# Side-chain choices in a nanobody against Enhancer of rudimentary homolog

The starting design is a nanobody modelled with its CDR3 loop running along a strand of the target, Enhancer of rudimentary homolog, while CDR1 and CDR2 rest against nearby helices.

Target sequence: QSHTILLVQPTKRPEGRTYADYESVNECMEGVCKMYEEHLKRMNPNSPSITYDISQLFDFIDDLADLSCLVYRADTQTYQPYNKDWIKEKIYVLLRRQAQQAGK

Starting design: EVQLVESGGGLVQPGGSLRLSCAASGFTSEDYEIYWVRQAPGKGLEWVATIIMDGDKKYYVDSVKGRFTISRDNAKKSLYLQMNSLRAEDTAVYYCARFVIQLDDAESRSDVYDYRGQGTLVTVSS

Here is the predicted structure of the unmutated complex.
Amino acid sequence: QSHTILLVQPTKRPEGRTYADYESVNECMEGVCKMYEEHLKRMNPNSPSITYDISQLFDFIDDLADLSCLVYRADTQTYQPYNKDWIKEKIYVLLRRQAQQAGK
Amino acid sequence: EVQLVESGGGLVQPGGSLRLSCAASGFTSEDYEIYWVRQAPGKGLEWVATIIMDGDKKYYVDSVKGRFTISRDNAKKSLYLQMNSLRAEDTAVYYCARFVIQLDDAESRSDVYDYRGQGTLVTVSS
């Protein structure tokens, strides 16, 4: 479990930059998914149920002006930076695990 | 409406080869992520292979590594699975699939599941 800092810039305007921290990479990746899911709920306030596929989430990530994270490495006592492509890969892995729990 | 249609299955002897195709339509995004799963008789779904990042990264379940190759053609919106050195344990209905995430009013993800087509049967038998 590695402390992870998520850095988000939604538009080209730097005053919109924000960050959040998490106790693990997986929790950070859940945080990114929730950011998109809350966006969907705001855009569809009258829908009791919303579905999306991972391609739509990846498009959302691509539309952010910047998205990156810093993952703590205990062996070097430093934070390693990772970009959008790495984040997409980790989200794919997270969602594949969740799909194994069989659903609809 | 997204539709996934699998084809290319059939009866083949052990050691043989087949190439499966998946035609995808109805995606609203130009970039789409689809993958292969299979279901052997009396078993649950097993993930087989994934291709992401415009083909930069390919992943396989251990039991098919070195025998199966996943590929895609973005212009044709098609996903392929080249299956070589087939074994009896590869007998299954093969599906192409996409992750579907369902949200409800409880503000949490209620389901993540494989949305798949009707499948194509592969039978490996002497």
């Amino acid at each position: 479990q590695s402390h992870t800092i998520l850095l988000v810039q939604p538009t080209k305007r730097p005053e919109g930059r924000t960050y959040a921290d998490y106790e693990s990479v997986n929790e950070c990746m859940e945080g990114v998914c929730k950011m998109y899911e809350e966006h969907l709920k705001r855009m569809n306030p009258n829908s009791p149920s919303i579905t999306y596929d991972i391609s739509q989430l990846f498009d959302f990530i691509d539309d952010l002006a910047d998205l990156s994270c810093l993952v703590y490495r205990a062996d070097t006592q430093t934070y390693q930076p990772y970009n959008k492509d790495w984040i997409k890969e980790k989200i794919y892995v997270l969602l594949r695990r969740q799909a194994q729990q069989a659903g609809k | 409406e997204v539709q996934l249609v699998e084809s290319g299955g059939g009866l083949v002897q052990p050691g043989g080869s087949l190439r499966l195709s998946c035609a995808a339509s109805g995606f609203t995004s130009e970039d789409y992520e689809i993958y292969w799963v299979r279901q052997a008789p009396g078993k649950g779904l097993e993930w087989v292979a994934t291709i992401i990042m415009d083909g930069d990264k390919k992943y396989y379940v251990d039991s098919v590594k070195g025998r199966f190759t996943i590929s895609r053609d973005n212009a044709k919106k098609s996903l392929y699975l080249q299956m070589n050195s087939l074994r009896a344990e590869d007998t299954a209905v093969y599906y192409c699939a996409r992750f579907v995430i369902q949200l409800d009013d409880a503000e949490s993800r209620s389901d993540v599941y494989d949305y798949r087509g009707q499948g194509t049967l592969v039978t490996v038998s002497s």

All structures and effects here come from computation, not from laboratory measurement. Numbering is sequential along each chain, and residues are the binder's unless labelled as the target's. Each candidate is made from, and compared with, the parent sequence, meaning the best design so far.

## Candidate 1

Y32 and E107 graze target S55 and K41 respectively, while R109 forms salt bridges with target E30 and E37. What does Y32->E/E107->R/R109->K do?

Prediction: It underperforms in silico and cannot be placed reliably. Disturbed charge pairing is possible, but no single substitution can be blamed.

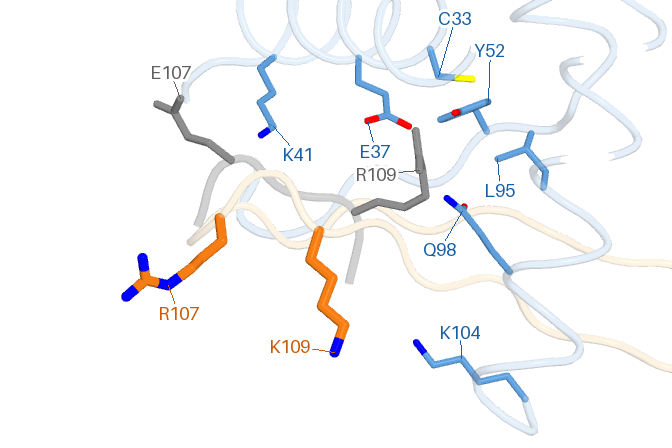
R109->K and E107->R near target E37 and K41, with old side chains gray, new ones orange and target residues blue. Here and below, any dashes link polar atoms that lie close in one sampled model; the text follows the consensus of the predictions, so the two can differ.

## Candidate 2

I101 and L103 pair with the backbone of target Y52 and I50, and D105 touches target P48. How does I101->Y/L103->V/D105->M fare?

Prediction: This is a poorer predicted binder, with an uncertain pose. The combination may spoil the fit along the target strand.

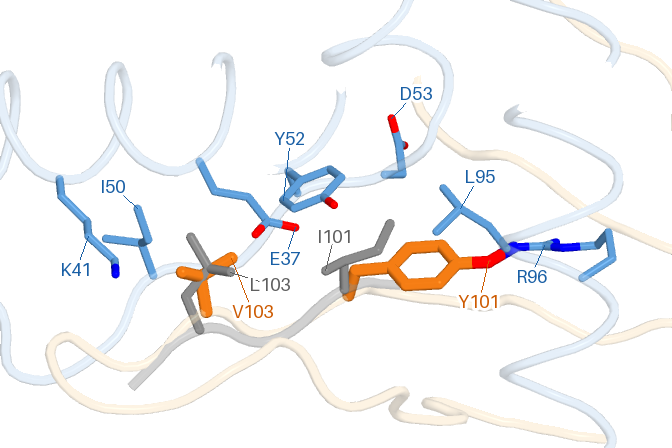
I101->Y and L103->V beside target I50, Y52 and D53.

## Candidate 3

L103 lies against target E37, K41, I50 and Y52. What follows from L103->F?

Prediction: The candidate is predicted to bind far better and becomes the parent sequence. F103 keeps those contacts, reaches target L40 and adds a backbone hydrogen bond to target S49. The larger ring probably fills the space between helix and strand more completely.

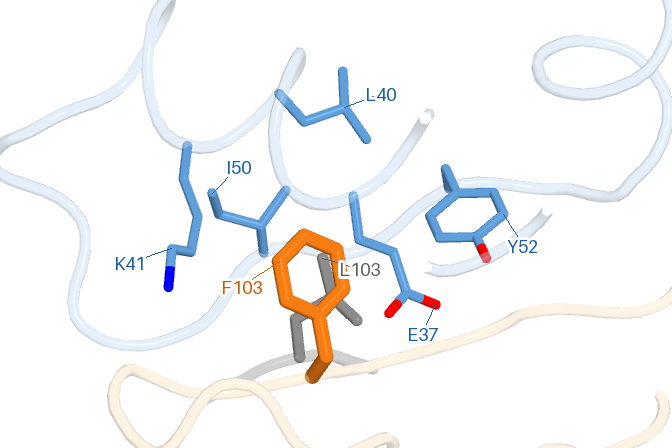
L103->F among target E37, L40, K41, I50 and Y52.

## Candidate 4

S29 and Y59 hydrogen-bond to target D59 and E89 respectively, and I101 contacts target Y52, D53 and L95. What about S29->R/Y59->Q/I101->Y?

Prediction: It underperforms badly in silico, without a dependable pose. Tyrosine at 101, shared with candidate 2, may be too bulky, but it is not tested alone.

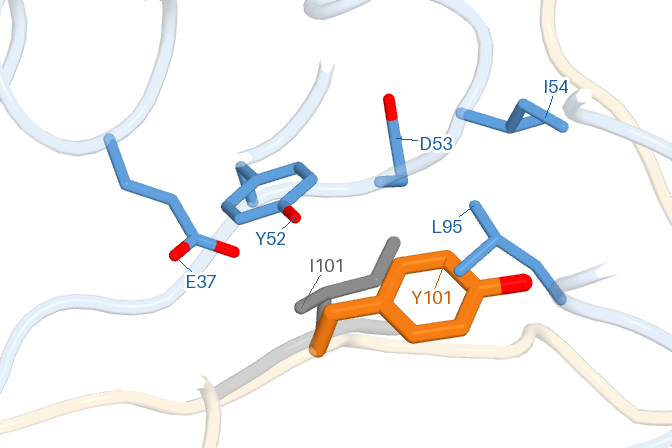
I101->Y near target Y52, D53, I54 and L95.

## Candidate 5

D111 has no lasting target contact in the parent sequence. Does the charge reversal D111->R matter?

Prediction: It is predicted to be harmful. R111 also finds no steady partner, so direct contacts do not explain the result. Packing shifts elsewhere, with E33 leaving target I54 and Y35 replacing I52 against target Y92.

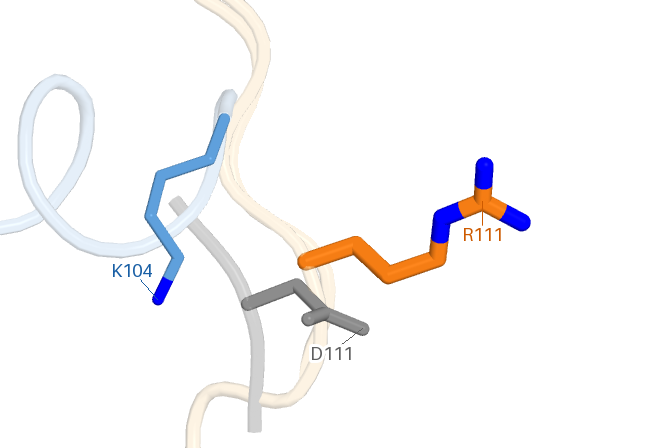
D111->R shown with target K104.

## Candidate 6

E33 rests on target I54 and F58, F99 touches target I54, Y92, L95, R96 and A99, and D111 remains unengaged. How does E33->L/F99->L/D111->E compare?

Prediction: It outperforms the parent sequence in silico and replaces it. L33 keeps its packing and adds a backbone hydrogen bond to target S55, L99 pairs with the backbone of target I54, and E111 reaches target L95, Q98 and A99. Leucine plausibly suits the nonpolar surroundings of position 33 better than a charge does, though the credit cannot be divided.

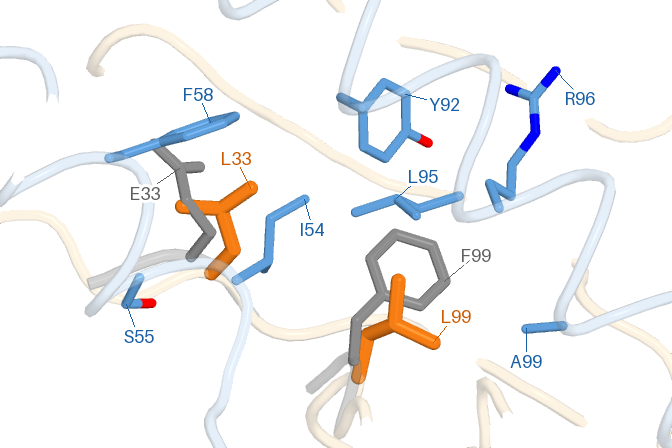
F99->L and E33->L near target I54, S55, F58 and L95.

## Candidate 7

Y59, in CDR2, hydrogen-bonds to target E89 and leans on target Y92. What happens with Y59->F?

Prediction: The substitution is predicted to be harmless but brings no gain, so Y59 stays. F59 loses the hydrogen bond yet touches both residues, suggesting that the hydroxyl is dispensable.

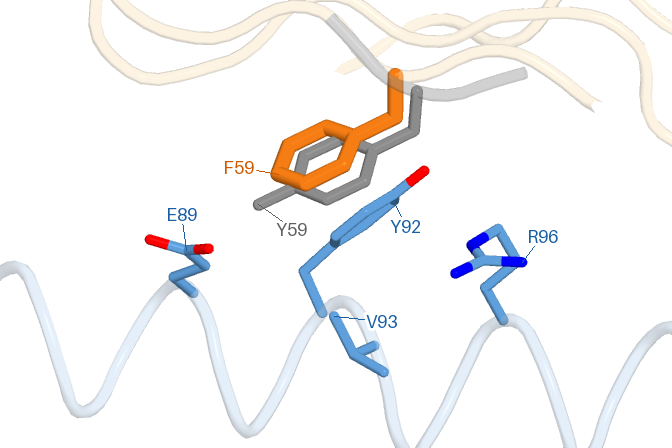
Y59->F beside target E89 and Y92.

## Candidate 8

V112, in CDR3, only brushes target A99. What is the effect of V112->F?

Prediction: Predicted binding is about unchanged, and the parent sequence stands. The ring makes similarly marginal contact, apparently burying little extra surface.

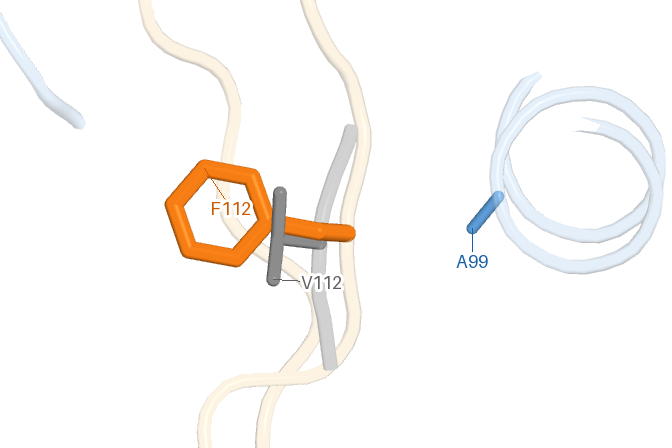
V112->F near target A99.

## Candidate 9

E111 lies along a helix, against target L95, Q98 and A99. How does E111->Y perform?

Prediction: It roughly ties in silico and is not kept. Y111 hydrogen-bonds to target Q98 and reaches target A102, but backbone hydrogen bonds to target I54 and Q100 disappear elsewhere. Gains and losses may cancel.

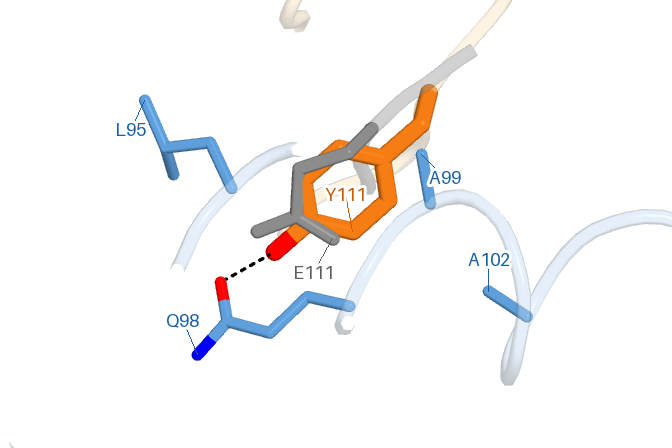
E111->Y alongside target L95, Q98, A99 and A102.

## Candidate 10

K57, in CDR2, forms a salt bridge with target E89. What does K57->N do?

Prediction: The candidate is predicted to bind worse. Short, neutral asparagine scarcely reaches target E89, and the lost charge pair is the likely cost.

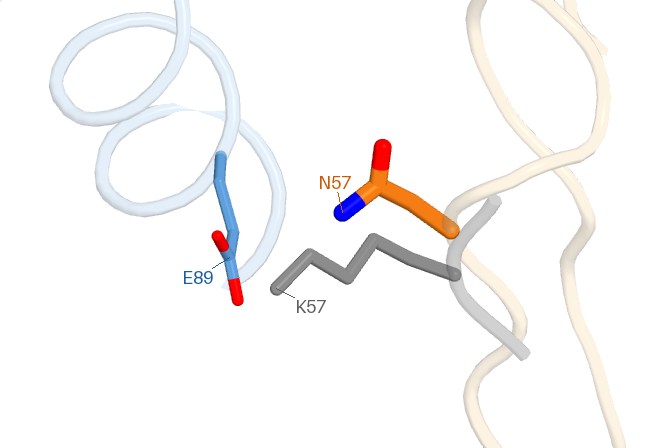
K57->N opposite target E89.

## Candidate 11

With K57 still paired to target E89, what about K57->H?

Prediction: This too is a poorer predicted binder. H57 hardly touches the glutamate, and V100 loses contact with target T51. Histidine is mostly uncharged at neutral pH, so both replacements point to the value of lysine's charge and reach.

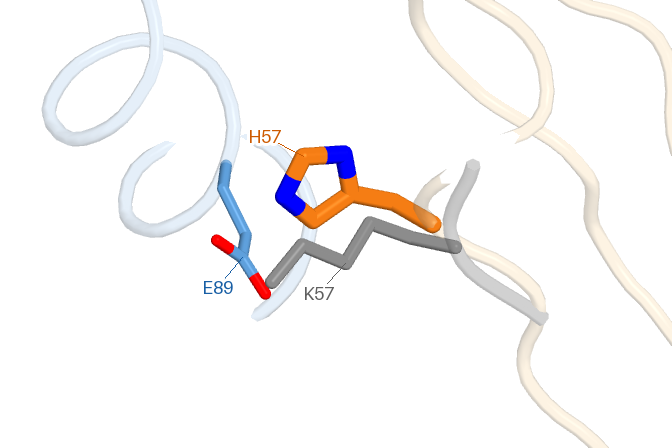
K57->H opposite target E89.

## Candidate 12

Y59 retains its hydrogen bond to target E89 and its contact with target Y92. How does Y59->H fare?

Prediction: It is about level in silico, and the parent sequence stays. H59 preserves both interactions. Together with candidate 7, this suggests that several flat rings can serve here.

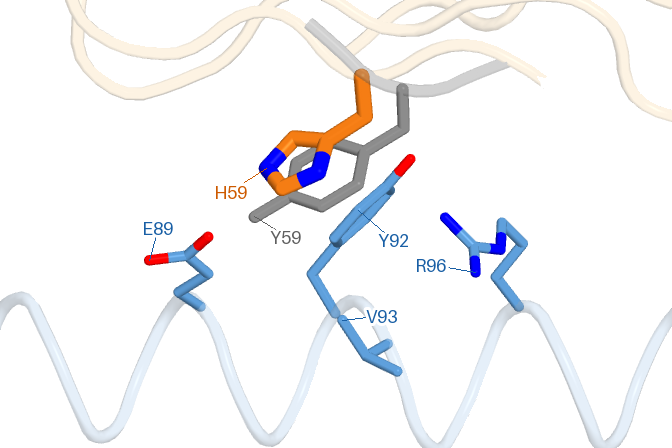
Y59->H beside target E89 and Y92.

## Candidate 13

L99 pairs with the backbone of target I54 and contacts target L95. What follows from L99->W?

Prediction: It is predicted to be very harmful. W99 touches target I54, Y92, L95, R96 and A99, but its backbone pairing is gone, as are hydrogen bonds from framework L45 and W47 to target Q100. The bulky ring may wedge the partners out of alignment despite its broader contact.

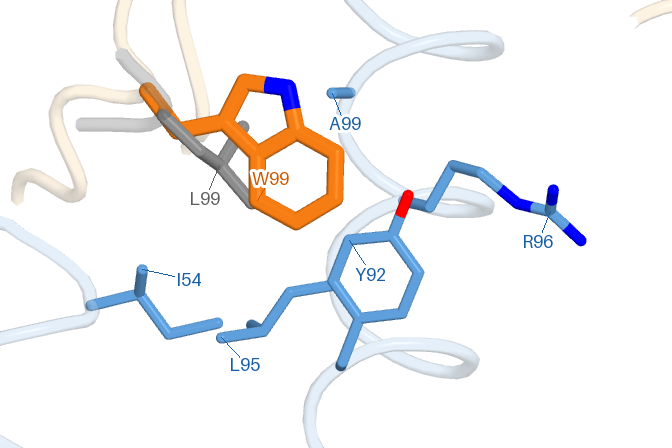
L99->W among target I54, Y92, L95, R96 and A99.

## Candidate 14

Y113, late in CDR3, sits against target A99. What is the effect of Y113->P?

Prediction: It is predicted to be helpful and is carried forward. P113 has no stable target contact, but L33, Y59 and I101 gain packing against target Y92, V93 and I54 respectively, while the framework hydrogen bonds to target Q100 go. Proline restricts the backbone and may act indirectly by shaping the loop.

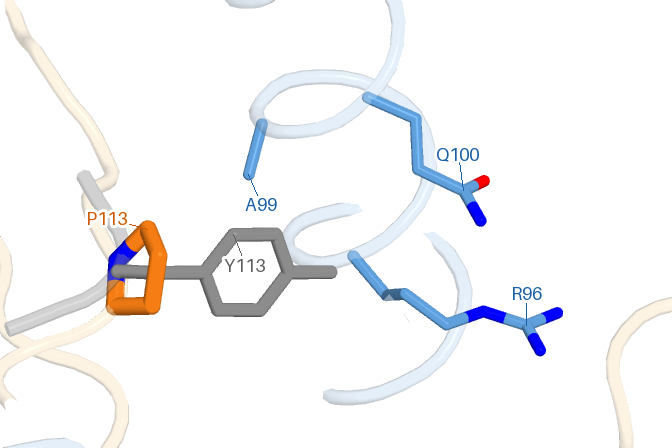
Y113->P near target R96, A99 and Q100.

## Candidate 15

L99 now nestles against target I54 and L95, with its backbone pairing intact. How does L99->T compare?

Prediction: This is a much poorer predicted binder. T99 keeps the pairing but loses target L95, and Y59 parts from target Y92 and V93. Threonine seems too small and polar for a site where tryptophan seems too large.

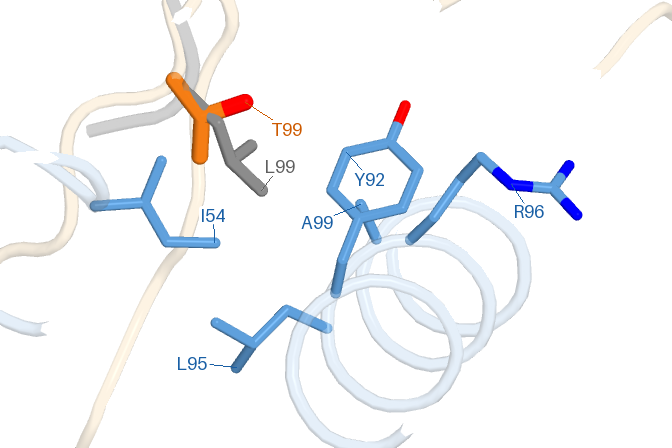
L99->T near target I54, Y92 and L95.

## Candidate 16

V112, now beside P113, makes no consistent target contact. What does V112->F do in this setting?

Prediction: It outperforms in silico and joins the parent sequence. F112 merely skims target A99, and nearby packing shifts in both directions, so contacts offer little explanation. The contrast with candidate 8 suggests that the effect depends on the neighbouring proline.

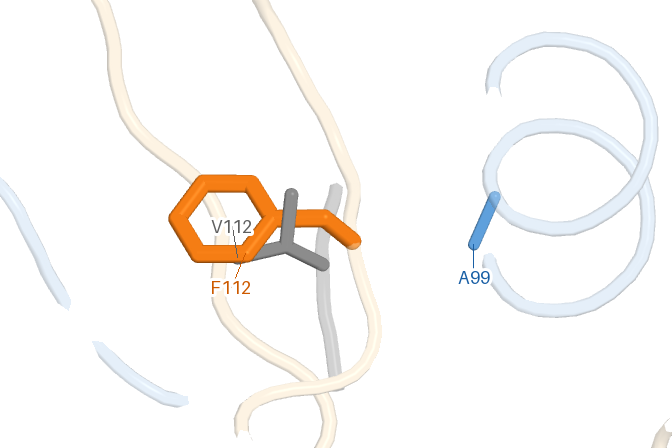
V112->F shown with target A99.

## Candidate 17

I101 pairs with the backbone of target Y52, and its side chain meets target Y52, I54 and L95. What happens with I101->D?

Prediction: The candidate is predicted to bind far worse, and no trustworthy pose emerges. Burying a charge among these largely nonpolar side chains is probably costly.

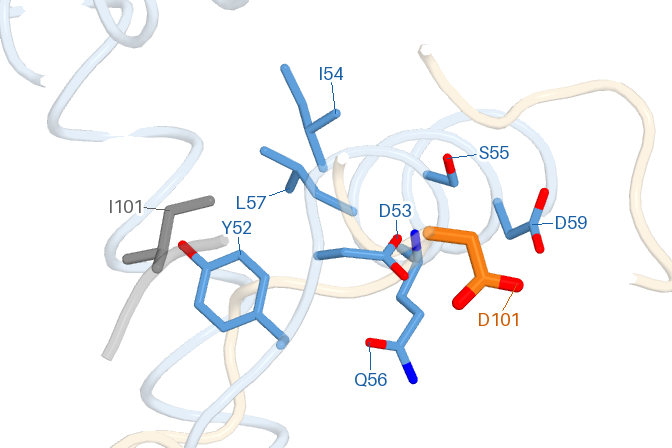
I101->D laid onto the parent sequence's pose, near target Y52, D53 and I54.

## Candidate 18

Y32 grazes target S55, D104 touches target S49, and E111 contacts target L95, Q98 and A99. How does Y32->F/D104->N/E111->D perform?

Prediction: It is predicted to bind about equally well and is not kept. The new side chains all make only glancing contact. Gains elsewhere, including a salt bridge from R109 to target E30, may compensate.

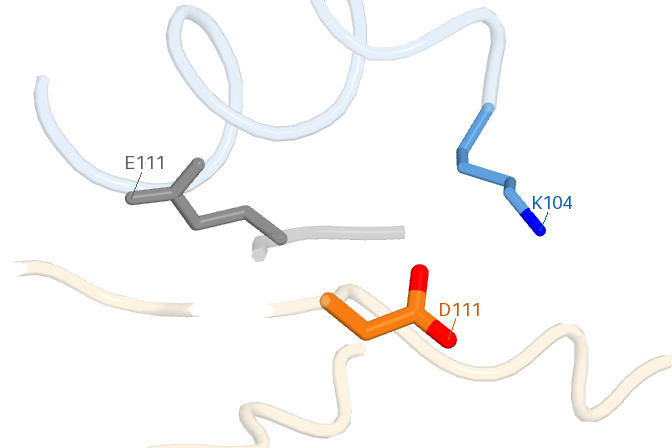
E111->D near target K104, with the parent sequence laid onto the candidate's pose.

## The best design and what the target favors

Candidate 16 is the best overall. It carries E33->L/F99->L/L103->F/D111->E/V112->F/Y113->P, has a confidently modelled interface and is predicted to bind far better than the start.

Final design: EVQLVESGGGLVQPGGSLRLSCAASGFTSEDYLIYWVRQAPGKGLEWVATIIMDGDKKYYVDSVKGRFTISRDNAKKSLYLQMNSLRAEDTAVYYCARLVIQFDDAESRSEFPDYRGQGTLVTVSS

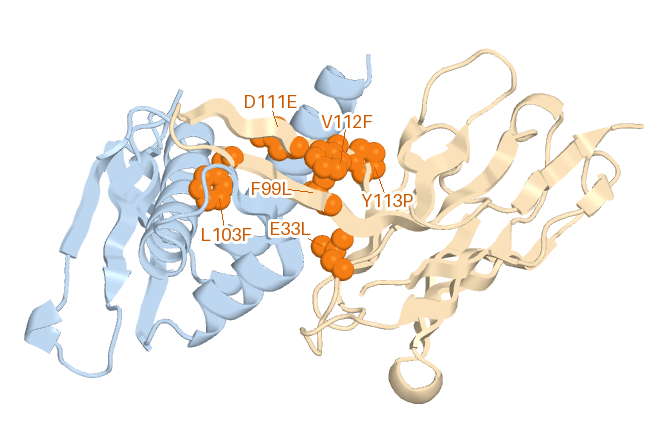
The whole final complex, with the target pale blue, the binder pale orange and side chains that differ from the start as orange spheres.

The predictions favor a CDR3 whose backbone at 99, 101 and 103 pairs with target I54, Y52 and I50. Each position prefers a nonpolar side chain of suitable size: leucine at 99, isoleucine at 101 and phenylalanine at 103, the clearest single gain.

Around this core, they favor a long, positive side chain at 57 near target E89 and accept several aromatic rings at 59. Proline at 113 helps, as does phenylalanine at 112 once that proline is present. L33 and E111 are supported only as part of a combination. The models argue against tryptophan or threonine at 99, aspartate at 101, shorter neutral residues at 57 and arginine at 111.